# A minibinder against a Leptospira interrogans protein

The target is a large polyvalent protein associated domain-containing protein from Leptospira interrogans, and the sequence here may be just one domain of it. Its binding site spans a helix, a nearby strand and the loops beside them.

Target sequence: MIRIISQNLENNLPYLSSIETNKLIRLDLQKAFPGVKFNVRKDKFSDCSVTWKDGPTEQEVNEITNKYQNKKYDAKNEQYNYFSTKISVNGQYQSGIGSIRLGRFFSEEKKEIIWKKLCADRGKEFSEIKFGSSEFLYHNPKNEKYSFQVIFNKLAKEISFVNL

The starting design is an 85-residue minibinder: SIADLTESQLQRLADQALDYAMGGSEPNPAGPLVDRLMGQPDSRRIKALLAELRRARDDDEKADEVGEAIIRIFLNFLRRVKAAQ

Computed backbone of the complex, before any changes:
Amino acid sequence: MIRIISQNLENNLPYLSSIETNKLIRLDLQKAFPGVKFNVRKDKFSDCSVTWKDGPTEQEVNEITNKYQNKKYDAKNEQYNYFSTKISVNGQYQSGIGSIRLGRFFSEEKKEIIWKKLCADRGKEFSEIKFGSSEFLYHNPKNEKYSFQVIFNKLAKEISFVNL
Amino acid sequence: SIADLTESQLQRLADQALDYAMGGSEPNPAGPLVDRLMGQPDSRRIKALLAELRRARDDDEKADEVGEAIIRIFLNFLRRVKAAQ
Repeated sequence: MIRIISQNLENNLPYLSSIETNKLIRLDLQKAFPGVKFNVRKDKFSDCSVTWKDGPTEQEVNEITNKYQNKKYDAKNEQYNYFSTKISVNGQYQSGIGSIRLGRFFSEEKKEIIWKKLCADRGKEFSEIKFGSSEFLYHNPKNEKYSFQVIFNKLAKEISFVNL
Repeated sequence: SIADLTESQLQRLADQALDYAMGGSEPNPAGPLVDRLMGQPDSRRIKALLAELRRARDDDEKADEVGEAIIRIFLNFLRRVKAAQ
């Protein structure tokens, strides 16, 4: 016997499959961030996996994609609840997307720009470290909880390369 | 009961069937139906499409095309099961 978990979904709107919804997400991202190549696809880990190089921050991408998610984390039961639905921006469909996974990576050129900014912000302790060295990877700056690498990654997440 | 499902609910269930067939780890209401369909003698086409989907790593348009074909097969199966109720 098949049990339908999604009884909380709005049954009056036509359902848009996860694959069709991913096509809408891809179009929205192309419009919002022209010149950035996005991969948007379903995989075994997520209904929607969005990856790109450099370009916008994950926060900027999330502002475009978040409206398509229909799965919410249920902290009480420590699991995702499939019964929540968000109506897509087109207003005509139940979204087929539960969760969205974002994956941003950086070119070597952009890593250098971020590193130069970090060194300018933090000064001599950082600028004396060779980017990618064992000290960069595994050592912490003075009075810091995190390694040079982790601090770099935290700054990188905040830097947008849209229109630069 | 499948006899009581709307068309939109069948479409959602067919999409969930693809999740299950791709090896998703979450509980999935389509699982028994997928297992039943994949056990039938003519399931070779679905298995070939699933293999093609796994190979479409960097071709989003091809992955979408193959995934839609799989969903359509599951949906048609569900429609037949509903009509037979």

Every structure here is computed, and each change in binding is a model's judgment of the predicted interface, so nothing is measured.

At the start, the binder's first helix lies against target Tyr15, Ser17, Ser18 and Lys42. Its fourth helix meets target Ile19, Lys23 and Arg26, and reaches the strand at Asn39. Each trial mutates the best design so far and is compared with it.

## The first helix and the outlying positions

In trial 1, predicted affinity for the P27G, R44D variant stays about the same. Binder position 27 is in a loop and 44 is in the third helix, and neither holds a contact with the target before or after. That probably explains why a looser backbone and a reversed charge make so little difference. Neither mutation is kept.

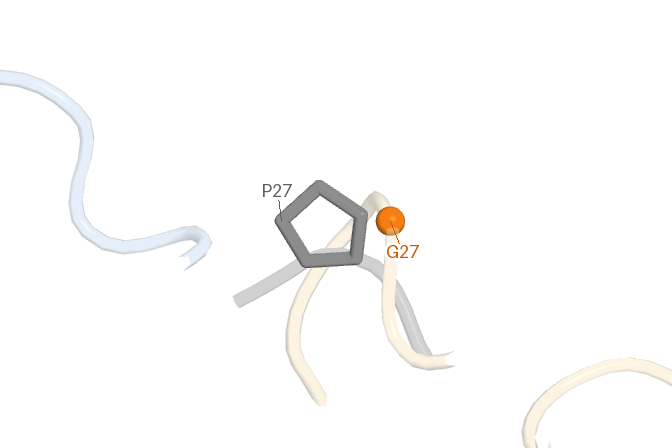
P27G, with no target residue near enough to draw; close-ups show the old side chain in gray, the new in orange and target residues in blue. Only one of the repeated predictions is pictured each time, with dashes for its possible hydrogen bonds; the text goes by what most predictions agree on, which may be fewer bonds.

Trial 2 evaluates D15N with P29H, and the result is a far looser predicted binder. In the first helix, binder Asp15 hydrogen-bonds to target Tyr15 and Ser18, rests against Ser17 and forms a salt bridge with Lys42. Asparagine has nearly the same shape but lacks the charge, and the variant cannot be placed reliably on the target. I suspect the lost charge, although Pro29, away from the interface, may help shape its loop.

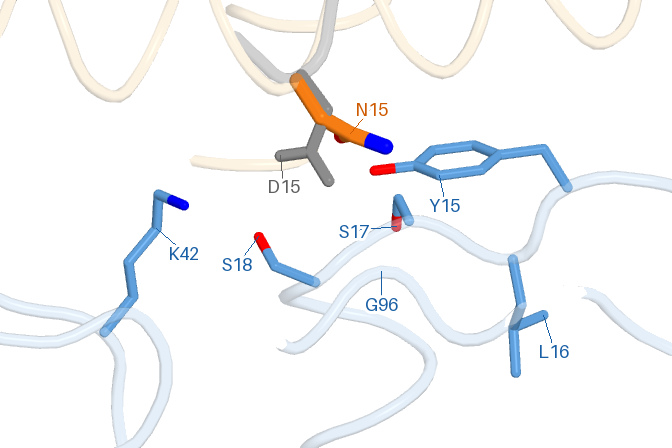
D15N overlaid on the earlier pose, among target Tyr15, Ser17, Ser18 and Lys42.

When trial 3 introduces R12S and P27L, modelled binding declines sharply, leaving no trustworthy pose. Binder Arg12 lies against target Tyr15, and serine is too short to cover an aromatic ring in the same way. Since position 27 makes no contact and has tolerated glycine, Arg12 is the likelier cause, but leucine has not been tried alone.

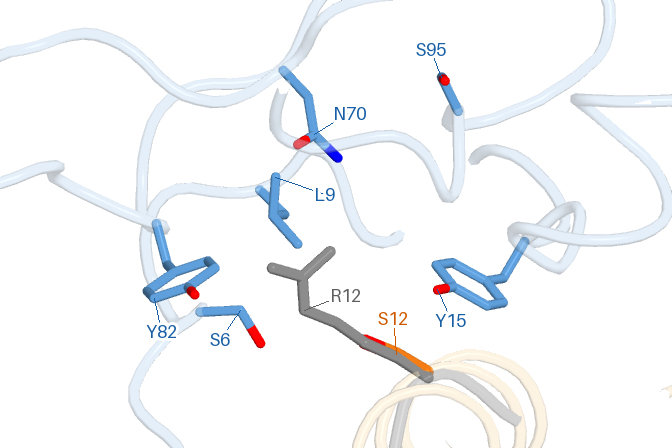
R12S overlaid on the earlier pose, near target Leu9, Tyr15 and Tyr82.

For D19E, R57A and D64S in trial 4, the computed verdict is strongly unfavorable, and the docking becomes uncertain. Binder Asp19 pairs with target Lys42 but sits close to Asp47, and glutamate keeps that awkward charge on a longer arm. Binder Arg57 bonds to target Arg41 through its backbone, which alanine could also do. Binder Asp64 leans on target Ile19 and Lys23 and forms a salt bridge with Arg26. Serine cannot replace that bridge, the clearest chemical loss in the set.

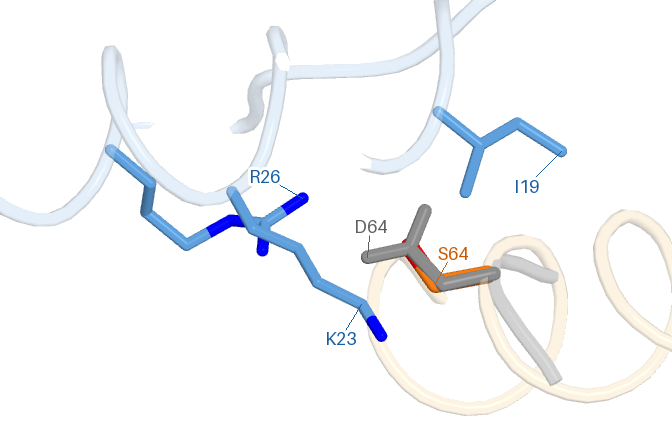
D64S overlaid on the earlier pose, facing target Ile19, Lys23 and Arg26.

With Q9E and Q40D in trial 5, the predicted complex strengthens. These positions, in the binder's first and third helices, have no lasting target contact in either form, so the contacts do not explain the gain. Extra negative charge might suit a site rich in lysine and arginine, although the variant carrying R44D gained nothing. Both mutations are carried into the new best design so far.

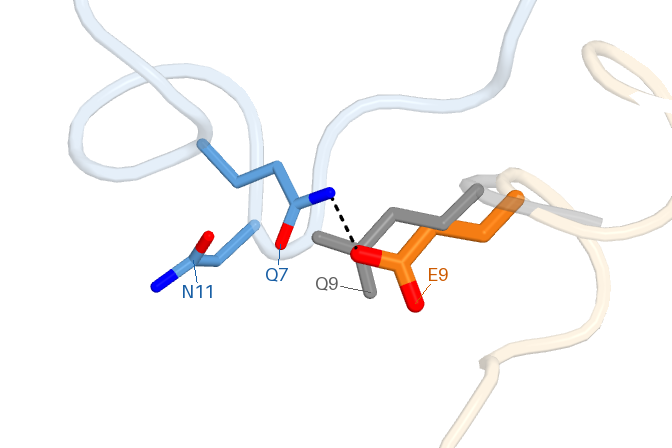
Q9E, with target Gln7 and Asn11 nearby.

In trial 6, the sequence containing D15N and D58S is predicted to bind much more loosely. Binder Asp58, in a loop, only grazes target Asn39 and Arg41, whereas Asp15 still ties Tyr15, Ser18 and Lys42 together. Again no dependable pose emerges. D15N has now given this result with different partners, which strengthens the case for a carboxylate at 15.

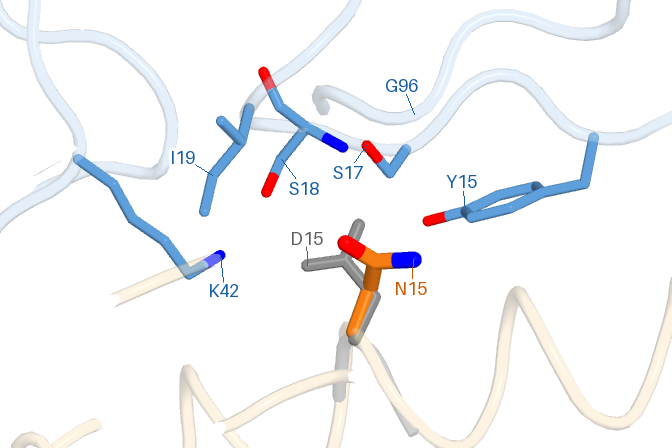
D15N overlaid on the earlier pose, beside target Tyr15, Ser17, Ser18 and Lys42.

## The loops and the faces near target Lys42 and Ile19

Predicted affinity for the E26P, L37D variant of trial 7 falls steeply, and its placement is unreliable. Binder Glu26 only brushes target Lys71 and Tyr80, and Leu37 is away from the target, so the contacts say little. Proline could distort its loop as well as remove a charge, while aspartate could disturb the binder's own packing.

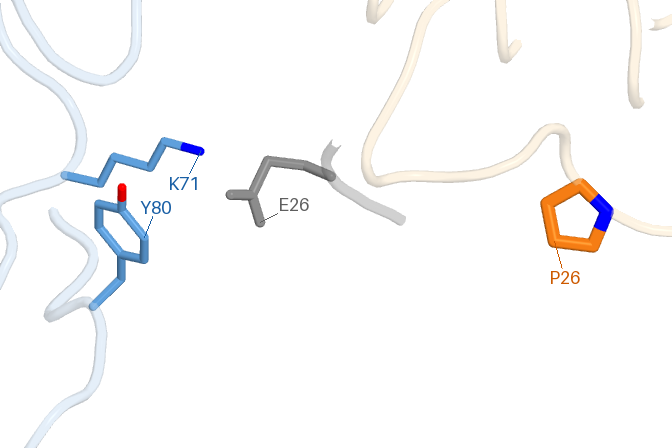
E26P overlaid on the earlier pose, near target Lys71 and Tyr80.

Trial 8 combines E9R, L18G and I71Y, giving a far looser binder in the model. Binder position 9 still makes no steady contact. Glycine at 18 gives up the leucine's packing against target Lys42 and is a poor helix former besides. Tyrosine at 71 rests on target Ser17, where isoleucine rested on Ile19. Binder Glu68 also loses its packing on Ile19, while Asp15 gains contacts with Ser17 and Lys42. The lost nonpolar packing plausibly outweighs those additions.

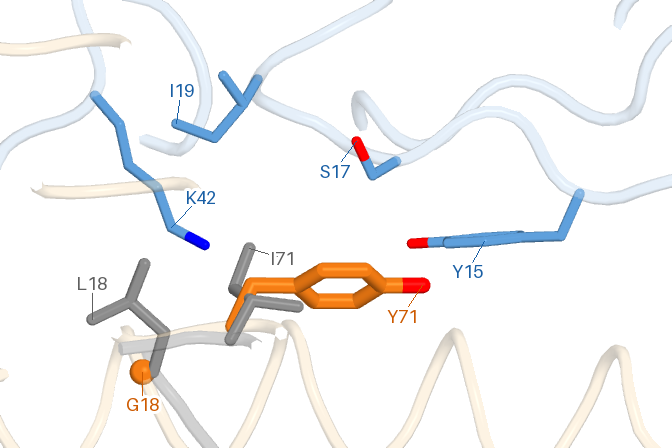
I71Y and L18G, with target Tyr15, Ser17, Ile19 and Lys42.

When Q11W, D19W and E26W go in for trial 9, predicted binding declines severely and no convincing pose remains. Binder Gln11 and Glu26 have only glancing contacts, with target Tyr15 and with Lys71 and Tyr80 respectively, while Asp19 pairs with Lys42. Tryptophan removes that salt bridge and probably brings more bulk than this polar surface can accept.

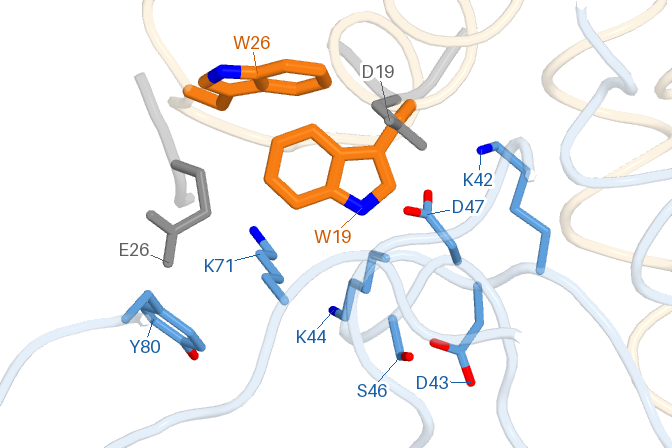
D19W and E26W overlaid on the earlier pose, near target Lys42, Asp47, Lys71 and Tyr80.

For L37D, R57E and I71E in trial 10, the computed verdict is favorable. Binder Asp37 stays away from the target, Glu57 keeps the backbone hydrogen bond to target Arg41, and Glu71 only skims Ser17 and Ile19. Binder Asp58 gains a backbone bond to target Asn39 as Ala56 loses its bond to Arg41, and Glu9 and Arg12 settle against target Leu9.

Replacing a positive charge with a negative one beside target Arg41 makes sense, though no single mutation can take the credit. Isoleucine at 71 is evidently dispensable, and the tolerance of L37D here points to E26P as the trouble in trial 7. All three mutations are carried forward.

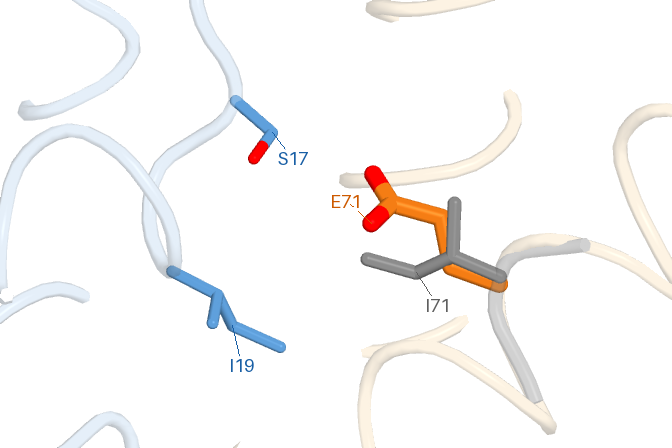
I71E beside target Ser17 and Ile19.

With D19S and E52D in trial 11, the modelled complex strengthens. Binder Ser19 trades the salt bridge to target Lys42 for a hydrogen bond and removes the negative charge next to Asp47. Position 52, in the third helix, makes no contact either way. Binder Gln11 now packs against target Tyr15, while the Leu9 contacts disappear. I infer that a small, neutral polar group suits position 19 because it engages the lysine without repelling the aspartate. Both mutations join the best design so far.

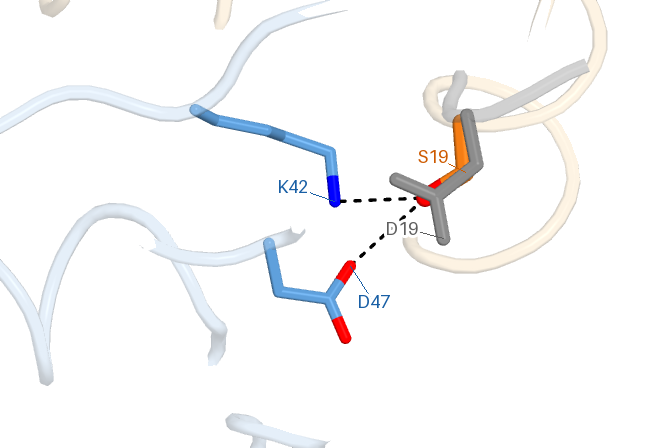
D19S with target Lys42 and Asp47.

## The target strand and the Tyr15 loop

In trial 12, the sequence containing D60Y and G67F is expected to bind far more loosely. Binder Asp60, in the fourth helix, forms salt bridges with target Arg26 and Arg41 and hydrogen-bonds to Asn39 and the Val40 backbone. Tyrosine cannot reproduce that compact, charged network. Phenylalanine may also crowd the spot where binder Gly67 just reaches target Ile19. The model cannot settle on a pose.

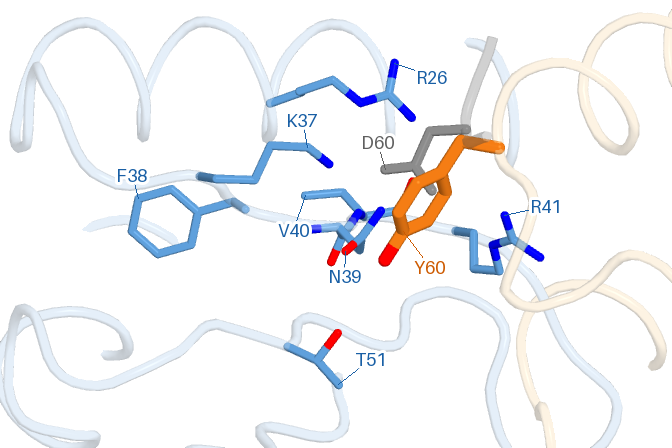
D60Y overlaid on the earlier pose, among target Arg26, Asn39, Val40 and Arg41.

Predicted affinity for the R12Q, Q16N, D60Y variant in trial 13 drops a long way, again without a credible pose. Binder Gln16 has no stable contact, but the other mutations replace the arginine on target Tyr15 and the aspartate at the strand. Each of those positions has now featured in a second large loss, so both look important, though their effects cannot be separated.

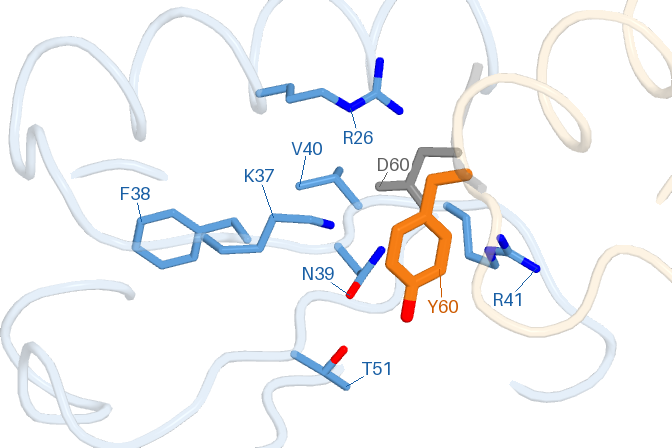
D60Y overlaid on the earlier pose, with target Arg26 and the stretch from Lys37 to Arg41.

Trial 14 tests Q11D with S19F, and the predicted binder is much looser and cannot be docked with confidence. Aspartate shortens binder Gln11, which lies against target Tyr15. Phenylalanine removes the hydroxyl that bonds to target Lys42 and puts a ring beside a charged loop. As with tryptophan earlier, the result suggests that position 19 has little use for bulk.

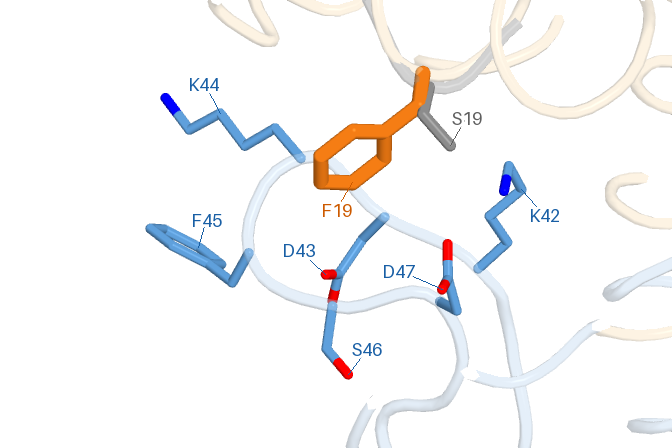
S19F overlaid on the earlier pose, beside the target loop from Lys42 to Asp47.

When trial 15 introduces S8G and E71W, computed binding declines. Binder Ser8 by now hydrogen-bonds to the backbone of target Tyr15, and glycine leaves only a faint contact. Tryptophan at 71 packs against target Ser17, as tyrosine did, and again that contact comes with no overall gain. The lost hydrogen bond is a reasonable explanation, though the large ring may contribute.

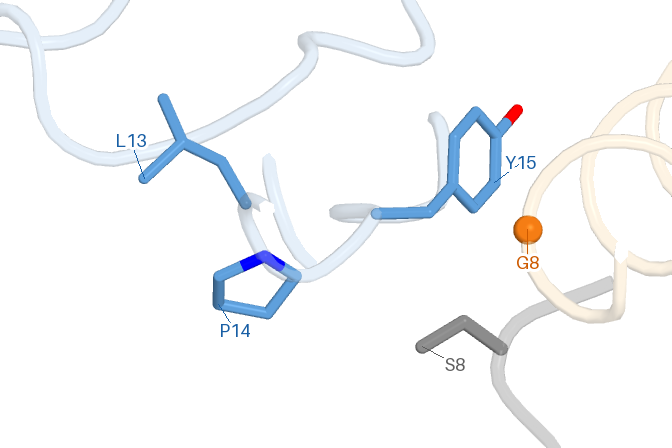
S8G near target Leu13, Pro14 and Tyr15.

## The target helix and the rim at Lys71

For E26I and E68Y in trial 16, the predicted verdict is strongly unfavorable. In the best design so far, binder Glu26 forms a salt bridge with target Lys71, and isoleucine loses that contact. Binder Tyr68 packs against target Ile19 and Lys23 and hydrogen-bonds to Glu20 and Lys23. It escapes the glutamate's repulsion from Glu20 but gives up the salt bridge to Lys23. Binder Ser8 also loses its hydrogen bond, while Asp60 gains packing on target Arg26. The new contacts apparently fail to repay the lost polar ones.

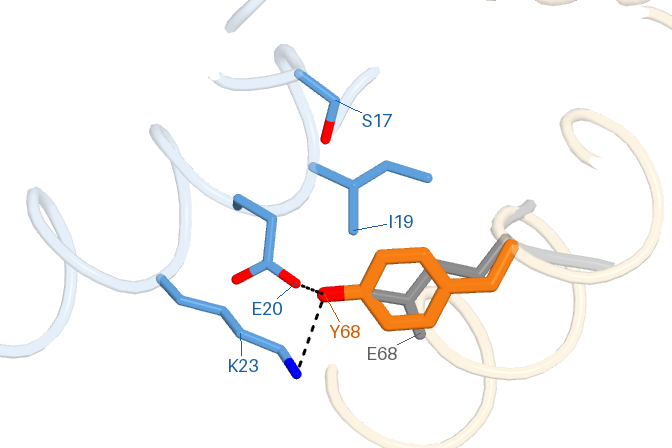
E68Y facing target Ser17, Ile19, Glu20 and Lys23.

With E26D and D59S in trial 17, the modelled complex stays about as strong as before. The shorter Asp26 loses the bridge to target Lys71 and merely grazes Tyr82. Binder position 59 brushes target Arg41 in either form, and Asp58 loses its backbone bond to Asn39. The Lys71 bridge therefore seems optional, so its loss alone is unlikely to explain trial 16. These mutations are not kept.

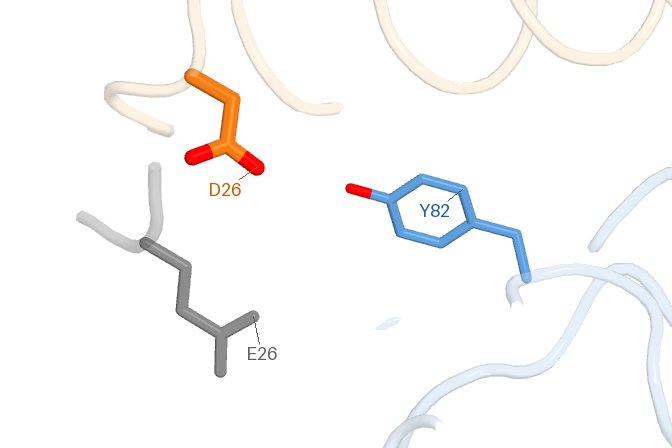
E26D near target Tyr82, with the old binder overlaid on the new pose.

In trial 18, the sequence containing S25P and G67R is predicted to bind far more loosely, with no reliable placement. Binder Ser25 makes no steady contact, though proline could reshape its loop. Arginine at 67 replaces a glycine close to target Ile19 and brings bulk and positive charge toward Arg26 and Lys42. Taken with the phenylalanine variant, this suggests there is little room here.

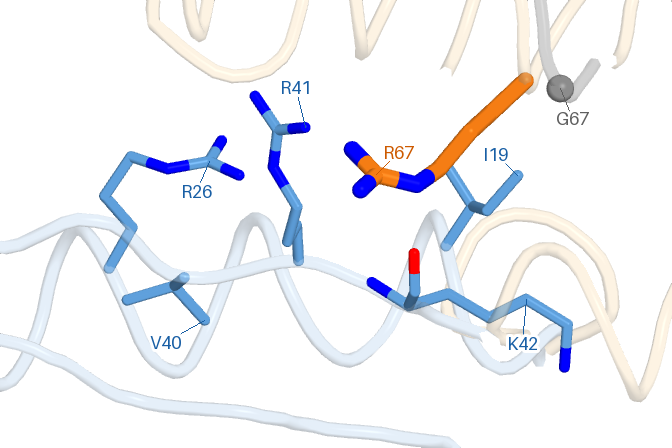
G67R overlaid on the earlier pose, near target Ile19, Arg26, Arg41 and Lys42.

## What the target asks of a binder

The best design overall comes from trial 11 and carries Q9E, D19S, L37D, Q40D, E52D, R57E and I71E. Its interface is confidently modelled, and its predicted binding is far better than that of the starting design.

Final sequence: SIADLTESELQRLADQALSYAMGGSEPNPAGPLVDRDMGDPDSRRIKALLADLRRAEDDDEKADEVGEAIERIFLNFLRRVKAAQ

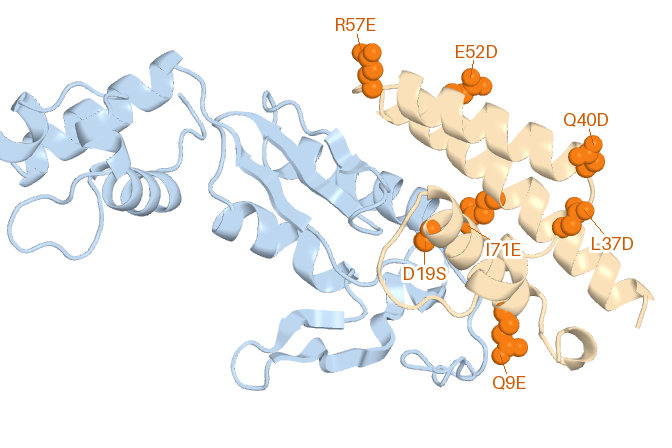
The final complex, with the target in pale blue, the binder in pale orange and side chains that differ from the start as orange spheres.

Mutations always came in groups, so the preferences at individual positions are inferences. The predictions favor short carboxylates at binder Asp15, facing target Tyr15, Ser18 and Lys42, and at Asp60, between target Arg26 and Arg41. They also favor keeping binder Asp64 and Glu68 opposite target Arg26 and Lys23.

Around those charges, the favored designs keep binder Ser8 bonded to the target backbone, long Gln11 and Arg12 side chains against target Tyr15, and Leu18 and Met22 against target Lys42. A small, neutral hydrogen bonder suits binder position 19, and glycine suits 67. Position 26 accepts either acid, while 57 contributes through its backbone and accepts glutamate.

The predictions weigh against removing the central carboxylates, putting large side chains at binder positions 19 or 67, placing aromatic rings at 60, 68 or 71, and adding proline at 25 or 26. They favor a binder that meets this largely basic site with well-placed acids and keeps its existing packing intact.